A phenylalanine sits midway along an exposed strand of the target, an antibiotic biosynthesis monooxygenase from an Anaerolineae bacterium. A 63-residue minibinder lays its second strand alongside that strand and its second helix over the aromatic ring. Every verdict on binding here comes from a prediction, and the structures too are computed rather than measured.

The target sequence: MAYLFIRHTVKDYPAWKAAFDSFIEMRRASGEKWYQIFHPTDDPNSLFLLFRWDTLTNVRTFMSNPELKKVMGTAEFTEAPEVPFFLKKYAQGKLS

The starting binder: SAKIVIPDAGNLSEEQLEQLLDLIERAAESGEPQEIEIEASGGEEADRVIRRIIQLIIERLES

Computed backbone of the complex, before any changes:
């Protein structure tokens, strides 16, 4: 199981969302399990995207598709789910 | 998809944060797509608050 975080600023959220939705079946078939879209109330074009994927390999393969990068915008491919999870495991191992 | 609005996200009490994380966890367990709208002031403050909430969601789902 893996998480993907994307920070993206779009020009027109409804147009971006329509394009995003047009790829939902391809994303699901590629291994996406769910997504959450966050934005400030006063800036609906400032997007913070959280995805849960079946494997890290599958999310890396999907995000290497240049056509999807055009739709999804500039991705911050942080290993954030792996890195924060790894760092938090060291701390949480002491919480009993 | 569900739409969740979190008012004044920079000033959530510990209880409100726990209730929010419970709601998000239940929605994630359903496997349904989610849209979550975070009400926060200022671009840098909103960025910091939303990133913290996302990190807490991941930690809760991995625990």
């Amino acid at each position: 199981m893996a998480y993907l975080f994307i920070r993206h600023t779009v020009k027109d959220y409804p147009a971006w969302k329509a394009a995003f939705d047009s790829f939902i079946e391809m994303r699901r078939a590629s291994g996406e399990k769910w997504y959450q879209i966050f934005h400030p109330t006063d800036d609906p074009n400032s997007l913070f995207l959280l995805f849960r994927w079946d494997t890290l390999t599958n999310v890396r393969t999907f995000m290497s598709n240049p056509e999807l990068k055009k739709v999804m915008g500039t991705a911050e491919f942080t290993e954030a789910p792996e890195v924060p999870f790894f760092l938090k495991k060291y701390a949480q191992g002491k919480l009993s | 998809s569900a739409k969740i609005v979190i008012p004044d996200a920079g000033n959530l009490s510990e209880e409100q944060l726990e209730q929010l994380l419970d709601l998000i966890e239940r929605a994630a367990e359903s496997g349904e797509p989610q849209e979550i709208e975070i009400e926060a002031s200022g671009g840098e403050e909103a960025d910091r608050v939303i990133r913290r909430i996302i990190q807490l969601i991941i930690e809760r789902l991995e625990s």

That phenylalanine is target F38. All substitutions belong to the binder, and each design is compared with the working design, the best so far, which is initially the starting binder.

Problem: What does R51Q do in the second helix?

Solution: It comes out behind in the prediction. Binder R51 rests against target F5 and F48, despite the nearby positive charge of target R7. Its long side chain may be worth that repulsion, though the variant cannot be placed reliably enough to check.

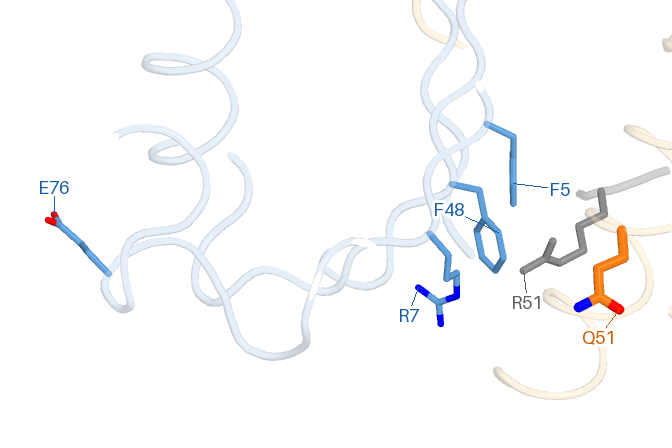
R51Q is shown with the old side chain gray, the new one orange, and target F5, R7 and F48 blue. Throughout, dashed lines are the polar contacts of just the one model drawn; the discussion ignores those that don't recur across predictions.

Problem: How do I50S/E59Q fare in the same helix?

Solution: This is a poorer predicted binder, with an uncertain position. Binder I50 nestles among target F38, H39, P40 and F48, while binder E59 has no lasting partner. Small, polar serine probably fills this niche badly, but neither substitution is tested alone.

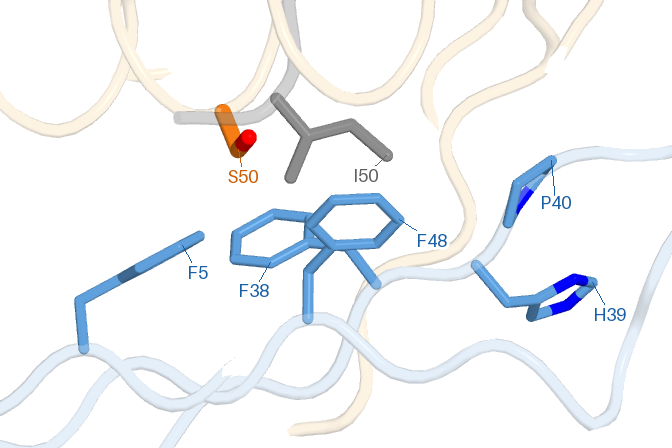
I50S appears among target F38, H39, P40 and F48.

Problem: What follows from A28Y in the first helix?

Solution: The design falls behind in the prediction. Binder A28 lies against target W34, where there may be room for a methyl group but not a ring. No dependable arrangement emerges with tyrosine.

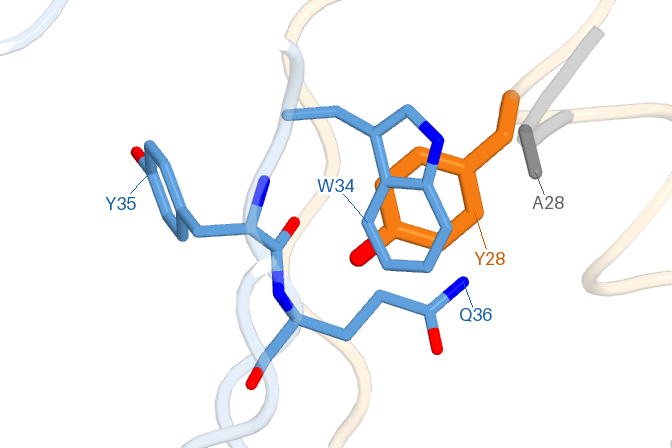
A28Y is overlaid on the earlier pose beside target W34, Y35 and Q36.

Problem: How does the second strand take E35W?

Solution: Predicted binding is poorer, and the docking is unresolved. Binder E35 hydrogen-bonds to target Y13 and forms a salt bridge with target K17. Tryptophan lacks the carboxylate that serves both, a likely reason for the decline.

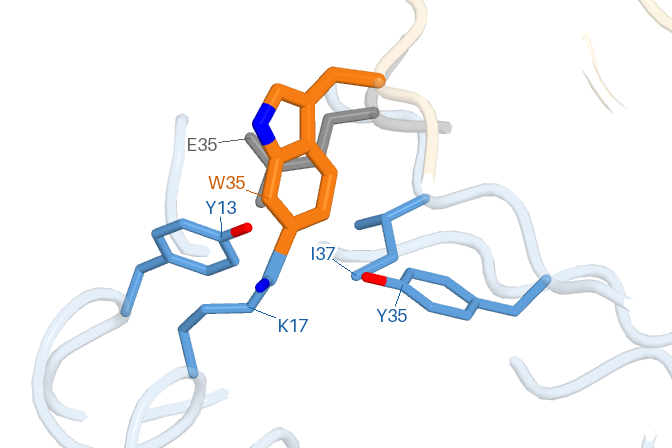
E35W is drawn with target Y13 and K17.

Problem: What happens with Q34W/E37L/D47W/I57Y, spread over the second strand and second helix?

Solution: The set comes out behind in the prediction. Binder Q34, E37 and I57 originally touch target Q36, H39 and F38 respectively, and binder D47 pairs with target R7. Removing that salt bridge or adding three bulky rings could hurt, but no trustworthy model shows which.

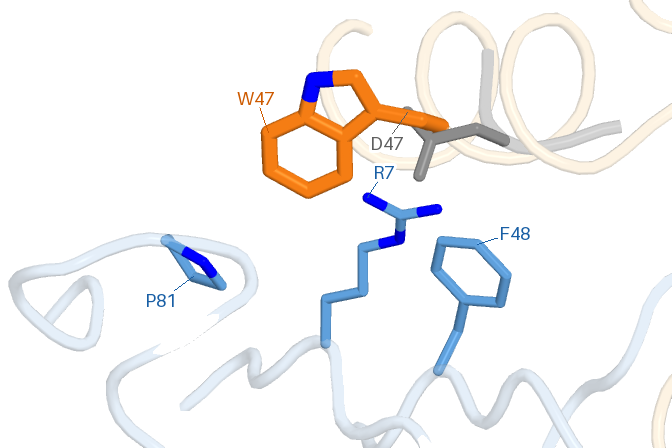
D47W is shown near target R7 and F48.

Problem: What about S41A/I58V, in a loop and the second helix?

Solution: This is a better predicted binder and becomes the working design. Binder position 41 makes no regular contact either way, and the smaller V58 still meets target Y3 and L50. Binder E39 loses touch with target T41. These contacts do not explain the gain.

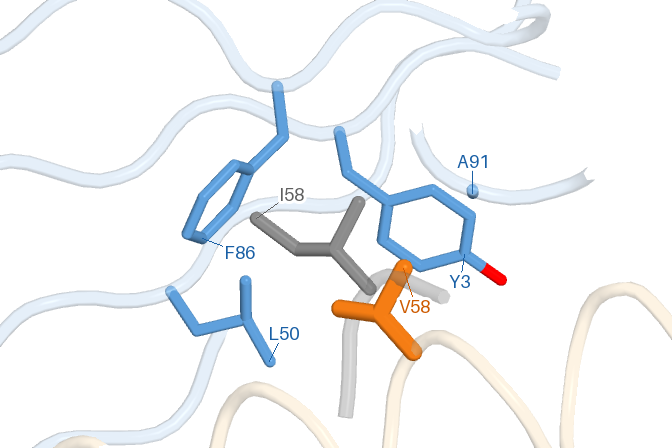
I58V appears with target Y3 and L50.

Problem: Where do P33M/I54L, in a loop and the second helix, leave the design?

Solution: It lands far behind in the prediction, with no settled placement. Binder P33 leans on target Y35, and binder I54 on target F5, F38 and L50. Losing proline's rigidity or isoleucine's shape could be responsible.

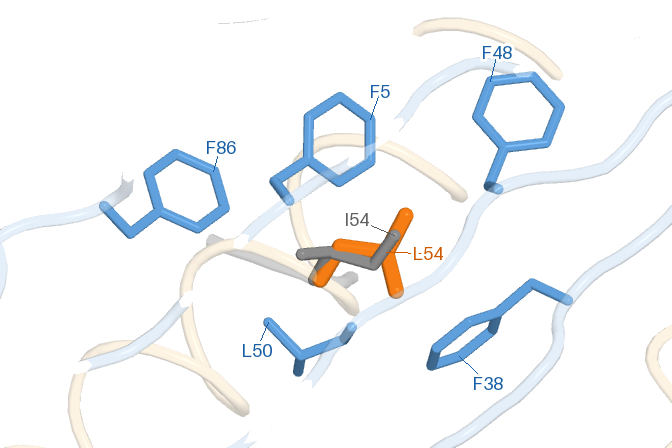
I54L is overlaid on the earlier pose among target F5, F38 and L50.

Problem: How do Q34N/I36E perform in the second strand?

Solution: They give a far poorer predicted binder. Both original residues make backbone hydrogen bonds with target I37, and binder I36 also covers target F38. Burying a charge against that ring is plausibly costly, although the new geometry is unclear and Q34N may contribute.

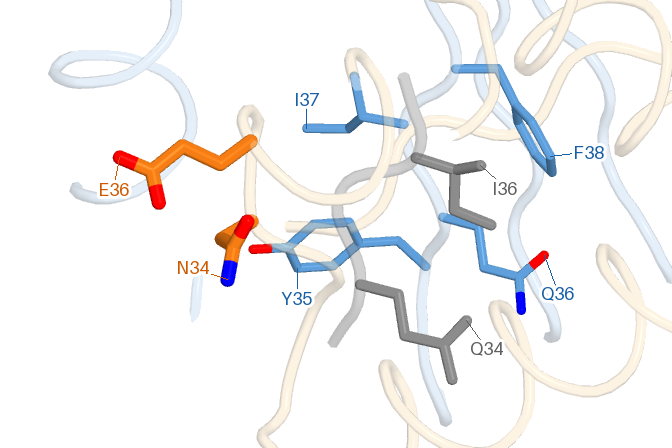
Q34N/I36E are overlaid on the earlier pose along target Y35, Q36, I37 and F38.

Problem: What comes of Q34M/E62A, in the second strand and near the binder's end?

Solution: The pair comes out ahead in the prediction and is carried forward. Binder M34 keeps the contact with target Q36 and the backbone bond to target I37. Binder A62 only grazes target Y3, to which the glutamate hydrogen-bonded, so the contacts leave the improvement unexplained.

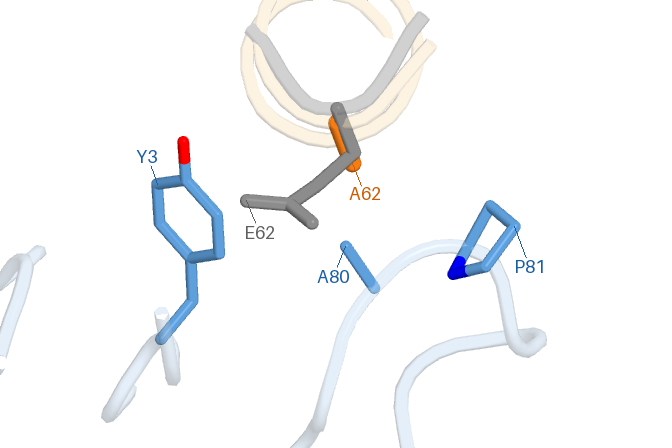
E62A is shown near target Y3, with the old binder laid onto the new pose.

Problem: How does the second helix respond to I50L/Q55E?

Solution: Predicted binding is much poorer, and no convincing complex forms. Binder Q55 merely brushes target F86, whereas binder I50 fills the niche by target F38 and F48. Both serine and leucine appear there in losing designs, suggesting that shape matters as well as hydrophobicity, though neither is isolated.

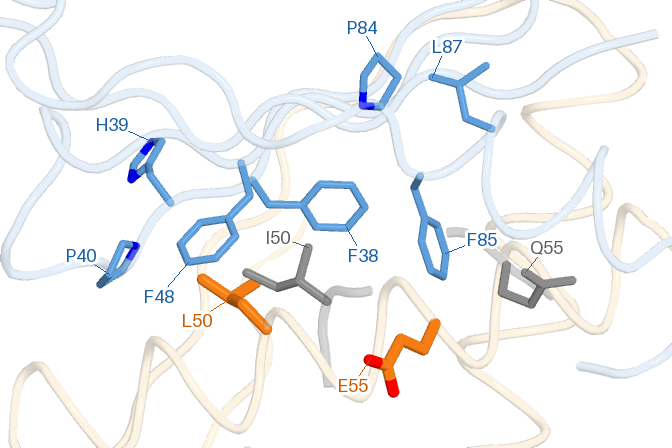
I50L/Q55E are drawn with target F38, P40, F48, F85 and L87.

Problem: What does I54L do alone?

Solution: It comes out far behind in the prediction, so it needs no help from P33M to do harm. Leucine matches isoleucine in size but branches farther from the backbone, which probably spoils the fit against target F5, F38 and L50. Its own contacts remain undetermined.

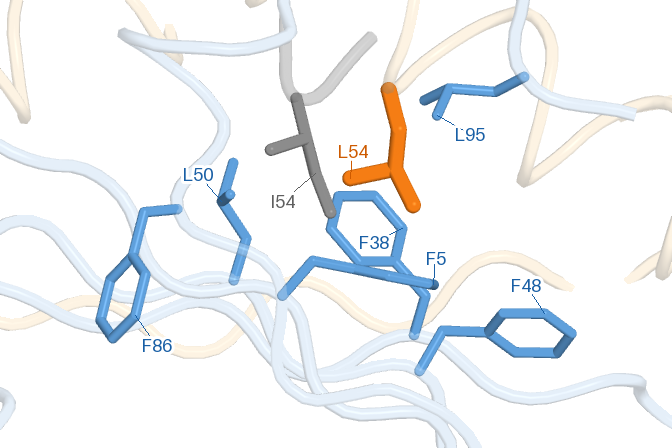
I54L appears among target F5, F38, F48 and L50.

Problem: What is the effect of I36V/I57M, in the second strand and second helix?

Solution: The prediction is about level, and the working design stays. Binder V36 preserves the strand pairing and the contact with target F38. Binder M57 keeps target L50 but leaves F38, while target Q36 trades binder M34 for binder I24.

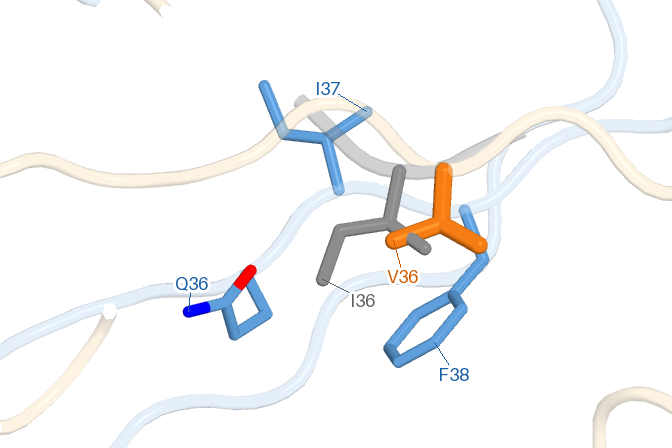
I36V is shown beside target Q36, I37 and F38.

Problem: How does L23I fare in the first helix?

Solution: It yields a better predicted binder and joins the working design. Neither side chain consistently reaches the target, so the contacts offer no explanation. An effect on the binder's own packing is possible.

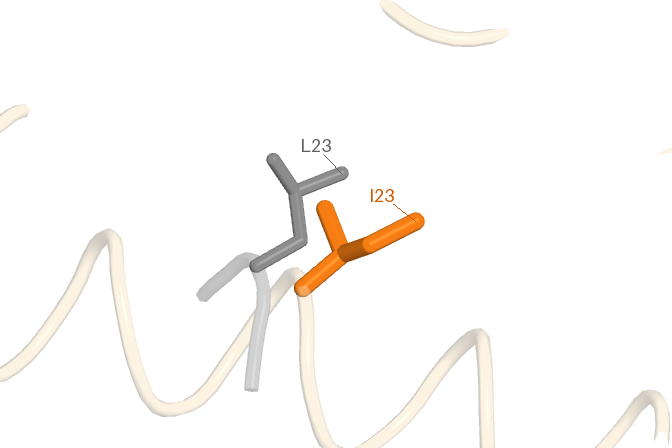
L23I is shown with no target residue near enough to draw.

Problem: What results from I36V/A62M?

Solution: This design trails in the prediction. Binder V36 keeps its backbone bonds and target F38 but loses target Q36. Binder M62 reaches target L87, where alanine only skimmed target Y3, and a salt bridge from binder R51 to target E82 disappears. Those losses may outweigh the new contact, but neither substitution can be singled out.

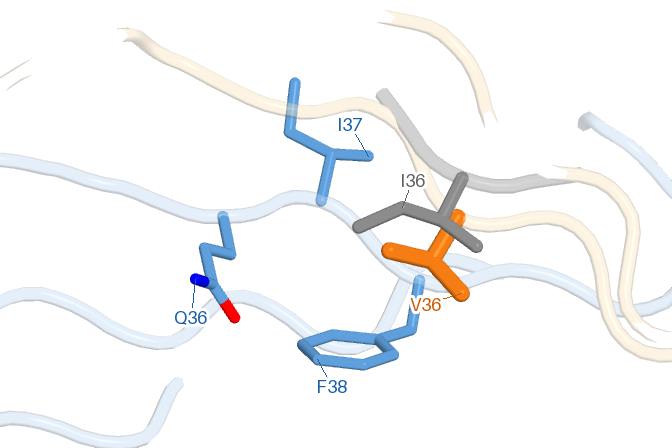
I36V is drawn against target Q36, I37 and F38.

Problem: How do A28F/D47K/I57V/E59A play out across both helices?

Solution: The result is a far poorer predicted binder with no reliable orientation. Binder F28 again brings a ring to the spot beside target W34, and binder K47 turns the partner of target R7 into a like charge. Binder V57 shortens a side chain that touched target F38 and L50, while position 59 had no regular partner. Crowding and repulsion are both plausible.

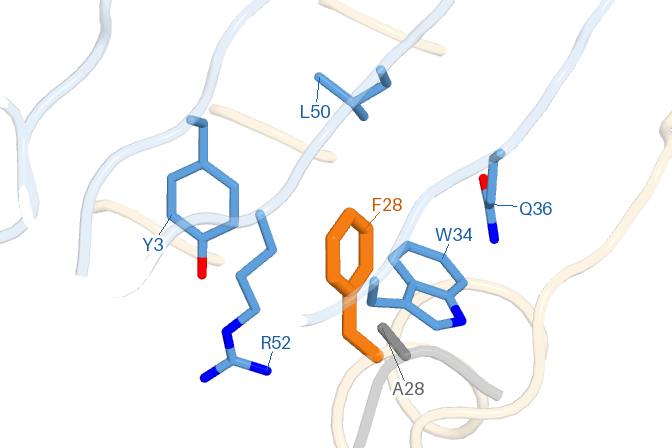
A28F appears near target Y3, W34 and Q36.

Problem: What do I24L/G43K/D47E/A62M do in those helices?

Solution: Together they come out ahead in the prediction and are kept. Binder L24 settles against target Q36 and F38, which isoleucine scarcely reached. Where glycine had no steady partner, binder K43 forms a salt bridge with target D43 and a backbone hydrogen bond with target D42. Binder E47 retains target R7 and F48 and adds a hydrogen bond to target S46, though it approaches the negative D43. Binder M62 now meets target Y3 and A91.

Elsewhere, binder R51 loses target F5, and binder I57 loses target F38 and L50. The new contacts probably more than compensate, but the credit belongs to the set.

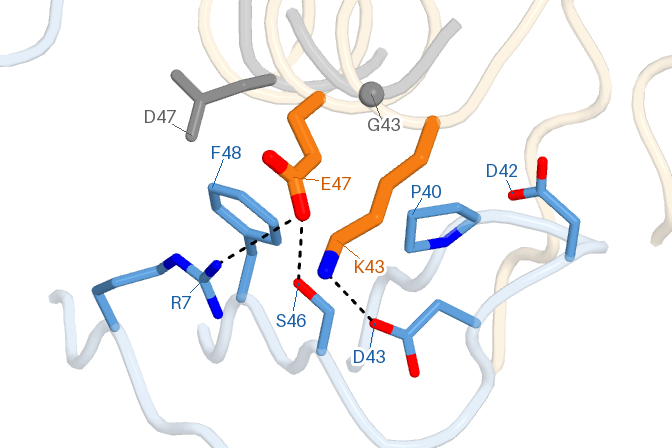
G43K/D47E are shown with target R7, D42, D43, S46 and F48.

This working design is the best overall and a far better predicted binder than the start, with a confidently modelled interface. It carries L23I/I24L/Q34M/S41A/G43K/D47E/I58V/E62M.

Its sequence: SAKIVIPDAGNLSEEQLEQLLDILERAAESGEPMEIEIEAAGKEEAERVIRRIIQLIVERLMS

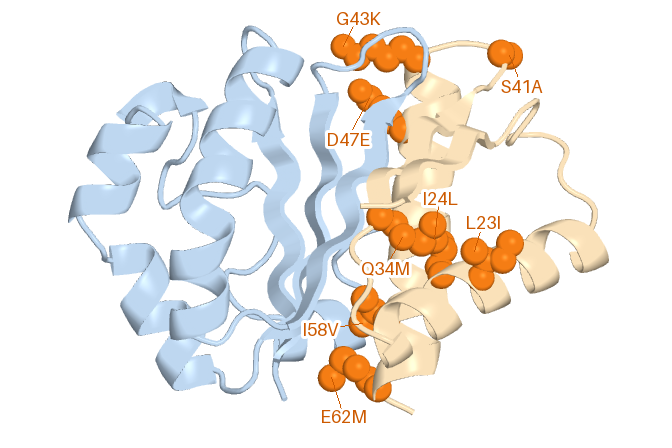
The whole final complex shows the target in pale blue and the binder in pale orange, with side chains that differ from the start as orange spheres.

The predictions favor a binder whose residues 34, 36 and 38 pair through the backbone with the target stretch from Y35 to T41. Around target F38 they favor isoleucine at binder positions 36, 50 and 54, with the clearest evidence at 54. At the edges they favor a small binder residue 28 against target W34, glutamate at 35 for target Y13 and K17, an acid at 47 for target R7, and arginine over glutamine at 51. Binder L24, K43 and M62 extend the interface, though they are favored only as part of a group.

The changes to avoid, by these predictions, are rings at binder position 28, tryptophan at 35 and leucine at 54. With less certainty, the same goes for charge at 36, serine or leucine at 50, and loss of the acid at 47.